# Designing a minibinder against a TACK group phosphoesterase

The target is a phosphoesterase from the TACK group, or possibly one domain of it: MIGIISDTHDNKDAIMKIVEILNEMDIDLILHAGDHIAPFTVKWMSRFNAKVVGVAGNNDGEIKLLRKFYEDNGWRFEEFLAEIEYKGRRIALTHGTYPRVVEALYKSGLYDIVVYGHTHEVYIGRYNDTRVINPGEACGYLTGRRTIAVYDIDRDEVRIIDL

The starting minibinder: SERKEELIKEIEEKIKLSGNSLETAIDLLEEILEEAEDALNNSDDEESRKEAEANIDELKMIIEFFKKKEKRFYKQVKALLEELAQ

Co-folded model of the target and the binder:
């Protein structure tokens, strides 16, 4: 299964709850759709058992240090778009600062799954054969709701978890 | 020979489908870029203009990513077809 998180915005309590939840599940890949914000939050995420692939969000200012901390954990970080292959499925991971970019990605036919963040709102949808997922905000600062997603790729089932 | 011709057909069809998807992504993104640039040029609000400029910069970086991917894809296609023709 894939863990999907976004918009953690320096919320240590949220990050530590996510670590506890995802480490107790059969998660072997975690996607972070951006807005970490401080690179030191990666040190808290280093407690994850699963590998992490992350992208920068529009509020991530320390890109070089953020990339270094990801790489120190053997993880992958991309500034704008990460393409991942998982169990024969093609995944696009982007922050979605400009929502029309997300639209172009899922309309292209290049991907089976498109994951984004930025809006702080949960979204689970489908365009033709492409699953589209926004896990909502982990931080809870904009909506008051702290959420992550777990995606069962074999069943095409998205589960939203409140922290 | 018959198997070689079948493999060539399979490769060509797979390439055509993948190439079309890359071209679709680039075309959609370039249309979106044109619309965003037109909207920026017609905006008077400085905060809205700065936000739009950041969005346009991200969009250009992603378009460049797909253009590089397309170039690599067709380079690989050409090399593969040349090998099979031997």
């Amino acid at each position: 299964m894939i863990g999907i998180i976004s918009d953690t915005h320096d919320n240590k309590d949220a990050i530590m709850k996510i670590v506890e939840i995802l480490n107790e599940m059969d998660i072997d890949l975690i996607l972070h759709a951006g807005d970490h914000i401080a690179p030191f939050t990666v040190k808290w995420m280093s407690r994850f058992n699963a590998k992490v692939v992350g992208v920068a969000g529009n509020n991530d200012g320390e890109i070089k240090l953020l990339r270094k901390f990801y790489e120190d954990n053997g993880w992958r970080f991309e500034e704008f778009l990460a393409e991942i292959e998982y169990k024969g499925r093609r995944i696009a991971l982007t922050h979605g600062t400009y929502p029309r970019v997300v639209e172009a990605l899922y309309k292209s036919g290049l991907y089976d799954i498109v994951v984004y963040g930025h809006t702080h709102e949960v979204y689970i949808g489908r365009y033709n054969d492409t699953r589209v997922i926004n896990p909502g905000e982990a931080c809870g600062y904009l909506t008051g709701r702290r959420t992550i997603a777990v995606y069962d790729i074999d069943r095409d089932e998205v589960r939203i978890i409140d922290l | 020979s018959e198997r070689k011709e079948e493999l060539i057909k399979e490769i060509e069809e797979k390439i055509k489908l993948s190439g079309n998807s890359l071209e679709t992504a680039i075309d959609l993104l370039e249309e979106i870029l044109e619309e965003a640039e037109d909207a920026l040029n017609n905006s008077d609000d400085e905060e809205s203009r700065k936000e739009a400029e950041a969005n346009i910069d991200e969009l250009k970086m992603i378009i460049e990513f797909f253009k590089k991917k397309e170039k690599r894809f067709y380079k690989q296609v050409k090399a593969l077809l040349e090998e099979l023709a031997q």

Every structure and binding effect described here is predicted by computation, not measured.

## 1. E58Q and K69L

With E58Q and K69L in helix 2, the binder is likely to bind far more poorly than its parent, the starting design. In the parent, Glu58 lies against the target's Phe80, and Lys69 forms a salt bridge with the target's Glu83. The variant cannot be placed reliably on the target, so its contacts are unknown. Leucine cannot form a salt bridge, which may matter, but either substitution could be responsible. Both are dropped.

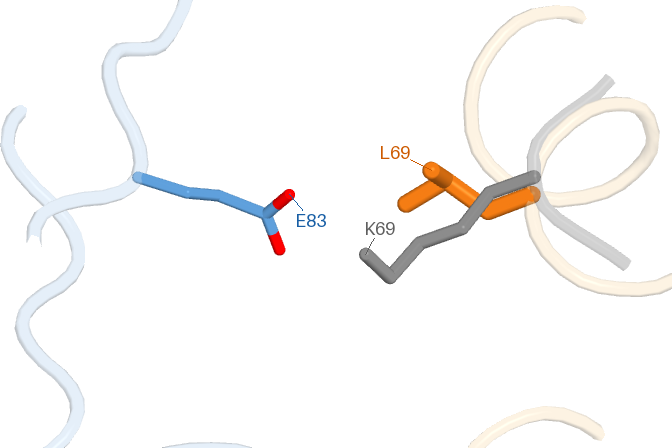
K69L beside target Glu83, overlaid on the parent's pose, with the old side chain gray, the new one orange and target residues blue. In every panel, a dashed line is a polar contact in that particular model; only those that persist from model to model count as bonds in the text.

## 2. N55Y

N55Y, in helix 2, looks like an upgrade in predicted binding. Both asparagine and tyrosine rest against the target's Tyr98, but the aromatic ring offers a broader surface, which probably suits its aromatic partner. Tyr98 also gains contact with the binder's Glu58 while losing it with Ile32 and Leu59. This variant becomes the parent.

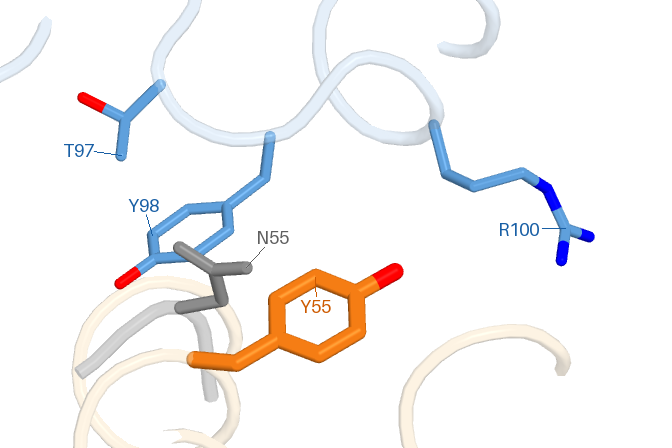
N55Y with target Thr97, Tyr98 and Arg100.

## 3. K69R

K69R is a predicted setback for binding. The parent's Lys69 both packs against the target's Glu83 and pairs with its charge. Arginine keeps the salt bridge but loses the packing, suggesting that side-chain shape matters here as well as charge. Lysine stays.

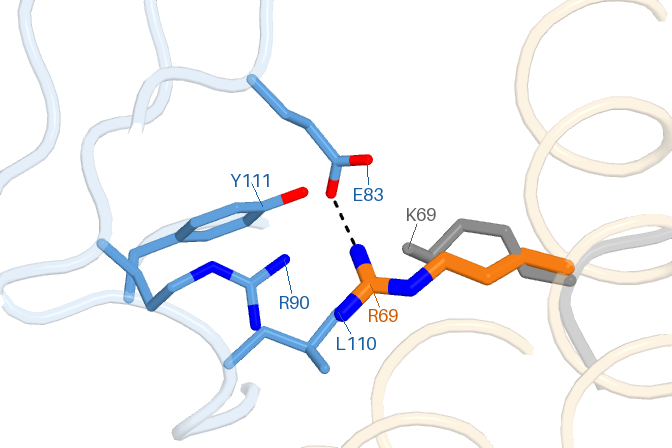
K69R with target Glu83, Arg90, Leu110 and Tyr111.

## 4. D57Y

With D57Y, the modelled association seems to improve. Asp57, in helix 2, has no lasting contact with the target, whereas tyrosine reaches the target's Phe80. The binder's Ile62 now meets Phe80 too, and Tyr55 gains a backbone hydrogen bond to the target's Tyr98. Covering a hydrophobic ring from a previously unused position plausibly explains the gain. D57Y is carried forward.

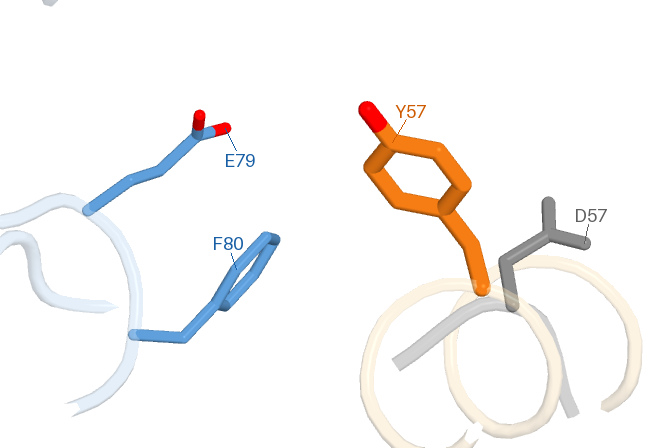
D57Y with target Glu79 and Phe80.

## 5. E58W and F65A

Relative to the parent, E58W and F65A are predicted to weaken the association greatly. Glu58 sits against the target's Phe80 and Tyr98, while the bulkier tryptophan meets Phe80, Leu81 and Val101. Alanine gives up Phe65's contacts with target Leu81 and Glu83.

The binder shifts, gaining contacts along helix 1 but losing others, including Tyr55's hydrogen bond and Tyr57's packing against Phe80. Added bulk at one site, a gap at the other, or both could be the cause. Neither substitution is kept.

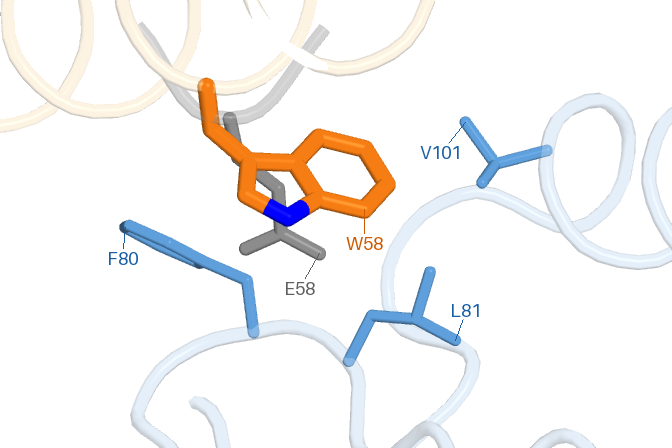
E58W with target Phe80, Leu81 and Val101, the old binder overlaid on the new pose.

## 6. K69H

K69H likely makes a poorer binder than the parent. Histidine hydrogen-bonds to the target's Glu83 and touches both it and Leu110, but the salt bridge is gone. Elsewhere, some contacts form and others break, including that of binder Leu28 with target Ala104. A shorter, mostly uncharged side chain seems an inadequate partner for this glutamate. Lys69 is retained.

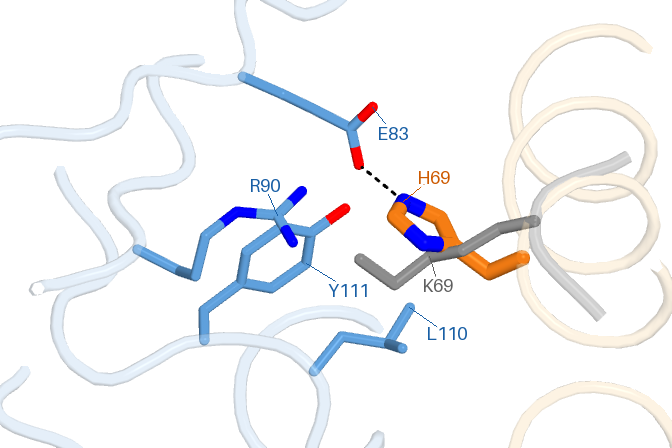
K69H with target Glu83, Arg90, Leu110 and Tyr111, the old binder overlaid on the new pose.

## 7. L22F, A25F and F66Y

Checked computationally, L22F, A25F and F66Y together look like a downgrade. In helix 1, Phe22 loses leucine's contact with the target's Leu110. Phe25 reaches target Ala104, Leu105, Ser108 and Leu110, where alanine only grazes the last two. In helix 2, Tyr66 adds a hydrogen bond to target Tyr111 but loses Phe66's contacts with Leu105 and Leu110.

The larger side chains may compete for the same patch, though their effects cannot be separated. The parent stands.

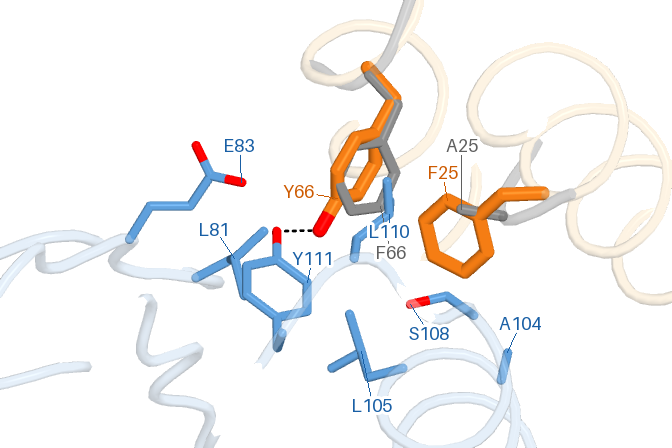
F66Y and A25F with target Leu81, Glu83, Ala104, Leu105, Ser108, Leu110 and Tyr111.

## 8. Y55D and M61F

Introduced together, Y55D and M61F are a large predicted setback. Asp55 still touches the target's Tyr98, but without the ring or the backbone hydrogen bond, and Tyr98 returns from the binder's Glu58 to Ile32 and Leu59. Phe61 lies against target Phe80, as methionine does. The reversal of variant 2's contacts points toward Y55D, although M61F may contribute. Both are discarded.

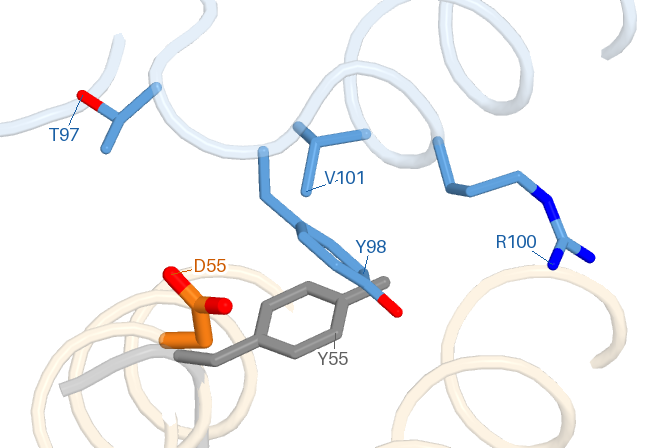
Y55D with target Thr97, Tyr98, Arg100 and Val101.

## 9. S21L

With S21L, in helix 1, the predicted association seems to hold. Leucine meets the same target loop residues as serine, Gly109 and Leu110. Binder Ile62 loses contact with target Phe80, and Phe66 with Leu81. Extra hydrophobic bulk brings no apparent net benefit here, and Ser21 stays.

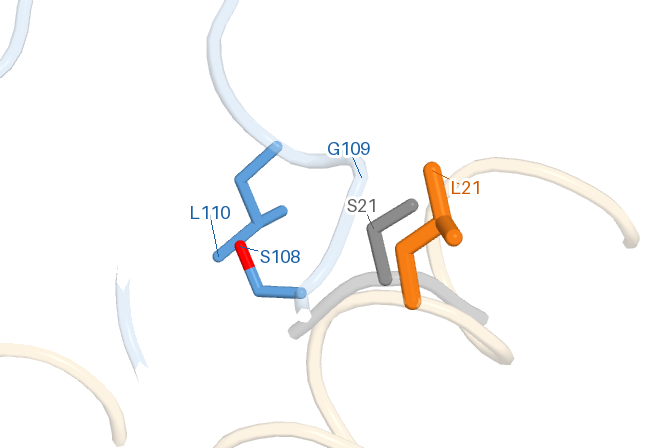
S21L with target Ser108, Gly109 and Leu110.

## 10. A25V, I32T and E35W

Relative to the parent, A25V, I32T and E35W, all in helix 1, leave the computed association about the same. Val25 sits against the target's Ala104, Ser108 and Leu110, more fully than alanine. Thr32 keeps isoleucine's contact with target Arg100, but Trp35 gives up the salt bridge to that arginine and finds no stable partner. Binder Leu59 also leaves target Val101. Gains and losses may cancel, and none of the three is kept.

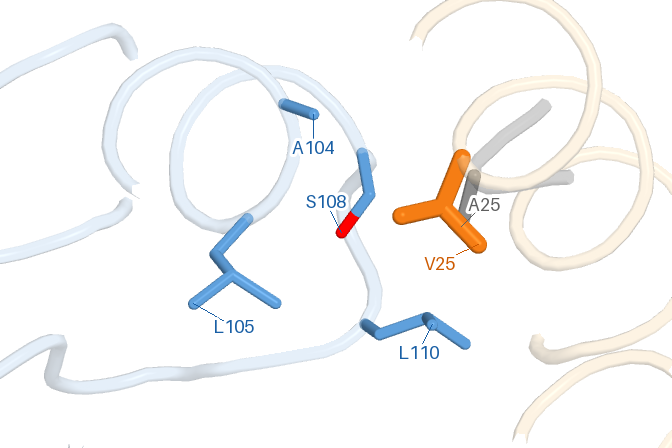
A25V with target Ala104, Leu105, Ser108 and Leu110.

## 11. F66R

F66R likely gives a far poorer binder. Phe66 nestles among the target's Leu81, Leu105, Leu110 and Tyr111. Arginine loses all that packing and forms a salt bridge with target Glu83, which Lys69 already engages. The new ion pair apparently cannot repay the loss of a ring in a hydrophobic cluster. Phe66 stays.

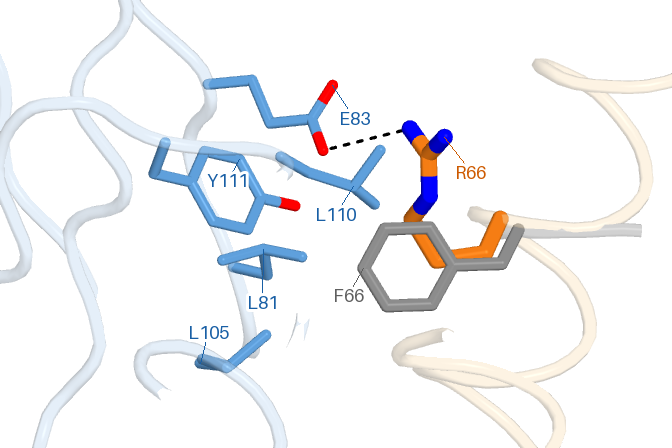
F66R with target Leu81, Glu83, Leu105, Leu110 and Tyr111.

## 12. L22R, E51K and A54S

In the model, L22R, E51K and A54S look like a severe downgrade. Arg22 keeps leucine's contact with the target's Leu110 but brings a positive charge near target Arg90. Positions 51 and 54, in helix 2, only brush target Tyr98 before and after. Repulsion between the arginines is a plausible cause, though it is not tested alone. The parent is unchanged.

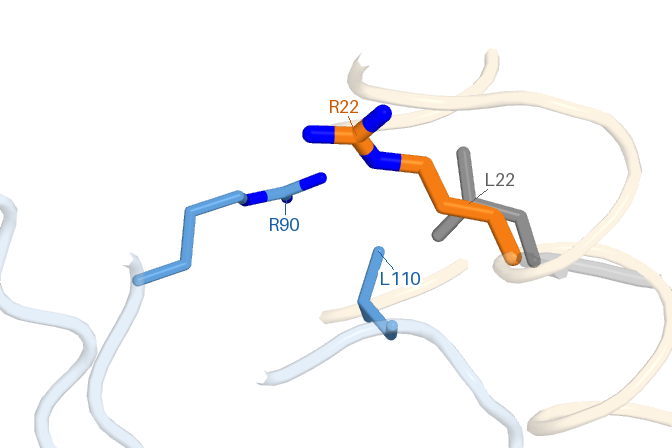
L22R with target Arg90 and Leu110.

## 13. A25L, I62L and A85R

Together, A25L, I62L and A85R are a predicted improvement for binding. Leu25 reaches Ala104, Leu105 and Ser108 on the target's helix, which alanine hardly touches. Position 62 trades target Phe80 for Leu81 and Val101, while binder Leu59 loses Val101. Position 85 makes no lasting target contact in either form.

The two leucines may fit this largely nonpolar surface better, but no single substitution can be credited. All three enter the parent.

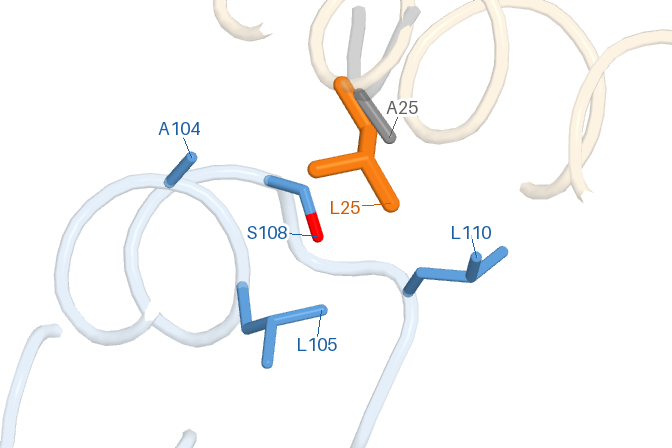
A25L with target Ala104, Leu105, Ser108 and Leu110.

## 14. L22V and E58S

With L22V and E58S, the modelled association seems to deteriorate. Val22 settles against the target's Leu110, which Leu22 only skims in this parent. Ser58 keeps glutamate's contact with target Tyr98 but no longer reaches Phe80. Tyr55's hydrogen bond also disappears, as do the contacts of binder Phe65 with target Leu81 and Phe66 with Leu105. Shortening residue 58 may loosen helix 2, although L22V could share the blame. Neither is kept.

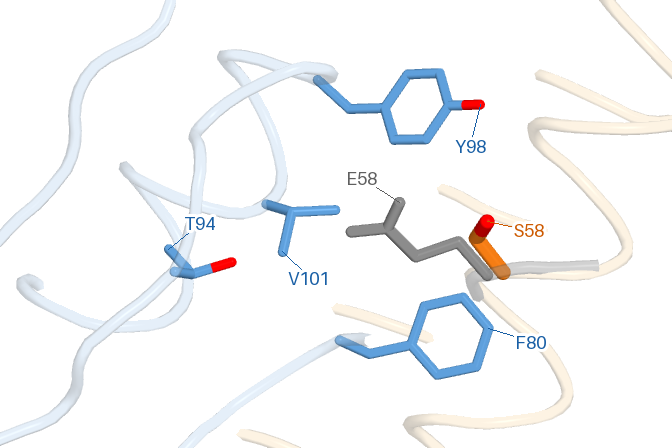
E58S with target Phe80, Thr94, Tyr98 and Val101.

## 15. S18I and I32L

Relative to the parent, S18I and I32L, both in helix 1, are predicted to strengthen the association. Ile18 lightly touches the target's Arg90 and Leu110, where serine has no lasting contact. Leu32 keeps isoleucine's contact with target Arg100 and adds Val101, which binder Leu62 relinquishes. These modest changes do not clearly explain the gain or say which substitution supplies it. Both are carried forward.

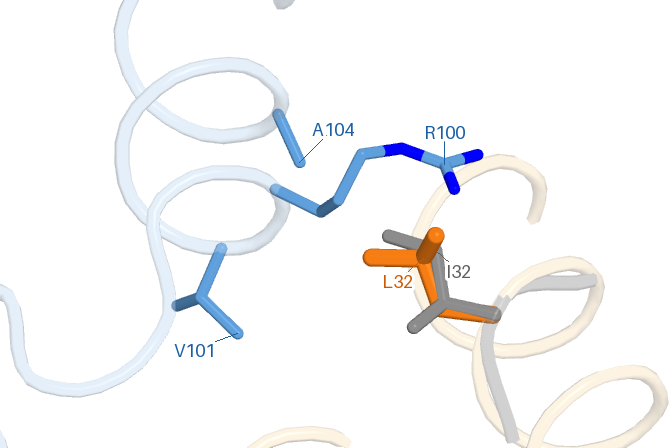
I32L with target Arg100, Val101 and Ala104.

## 16. A54G

The A54G variant is likely on par with the parent in binding. Alanine and glycine both make only glancing contact with the target's Tyr98, so the methyl group probably contributes little. Binder Leu32 loses target Val101 without evident cost. Ala54 stays.

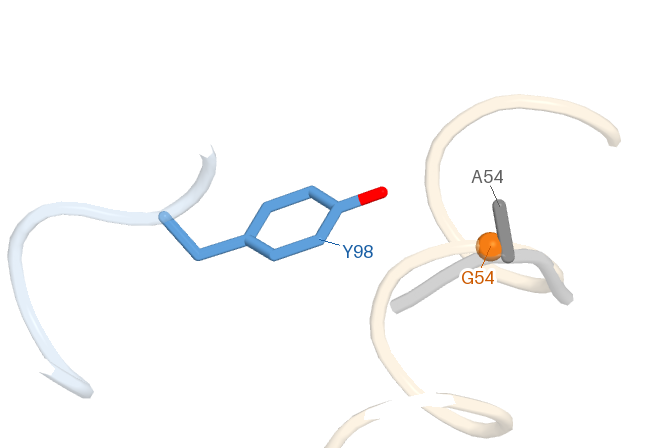
A54G beside target Tyr98.

## 17. A54G, F66R and Y74K

Checked computationally, A54G, F66R and Y74K look like a downgrade. Gly54 again only skims the target's Tyr98, and position 74, in helix 2, has no stable target partner as tyrosine or lysine. Arg66 again exchanges its hydrophobic cluster for a salt bridge with target Glu83. Binder Leu25 gains target Tyr111, and Val101 passes from binder Leu32 to Leu62.

Since A54G alone is neutral and F66R alone is harmful in an earlier parent, F66R is the likeliest cause. None is kept.

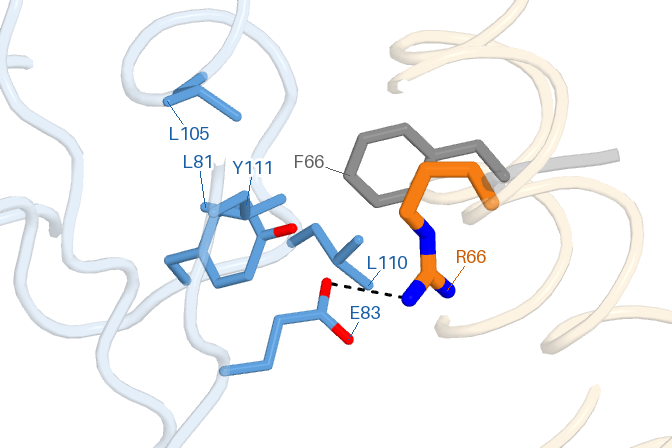
F66R with target Leu81, Glu83, Leu105, Leu110 and Tyr111.

## What this target wants from a binder

The best design is variant 15, which carries S18I, A25L, I32L, N55Y, D57Y, I62L and A85R. It is predicted to bind far better than the start, with a confidently modelled interface.

Its sequence: SERKEELIKEIEEKIKLIGNSLETLIDLLEELLEEAEDALNNSDDEESRKEAEAYIYELKMLIEFFKKKEKRFYKQVKALLEELRQ

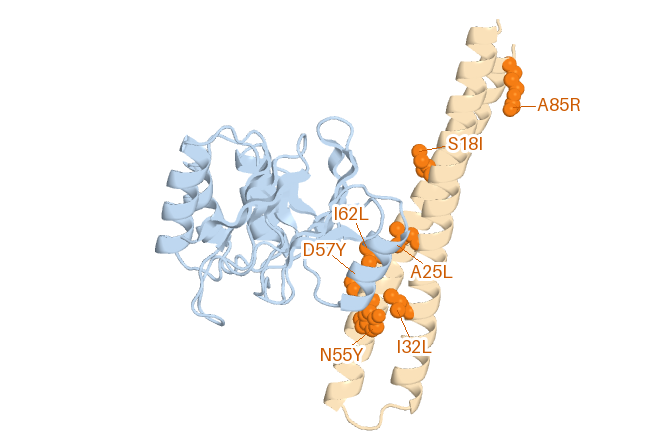
The final complex, with the target pale blue, the binder pale orange and side chains that differ from the start shown as orange spheres.

The predictions favor aromatic side chains along helix 2, with the clearest evidence at three positions. Tyr55 meets the target's Tyr98, Tyr57 covers Phe80, and Phe66 sits among Leu81, Leu105, Leu110 and Tyr111. The binder's Glu58, Met61, Leu62 and Phe65 complete the surface over Phe80 and Leu81. Every variant that replaces Glu58 fares worse, though each also carries another substitution.

On helix 1, the predictions favor leucines at 25 and 32, both introduced alongside other changes. With Leu28, they cover the target's helix from Arg100 to Ser108. The binder's Ser21 and Leu22 meet the adjoining loop, and Ser21 hydrogen-bonds to the backbone of target Ser108.

Among charged contacts, lysine at 69 is preferred over arginine or histidine opposite the target's Glu83. The binder's Glu35 pairs with target Arg100, but its importance is less certain.

The predictions argue most directly against trading the ring at 66 for a charge. More tentatively, they disfavor a positive residue at 22 near target Arg90, small side chains at 55 or 65, and added bulk at 58.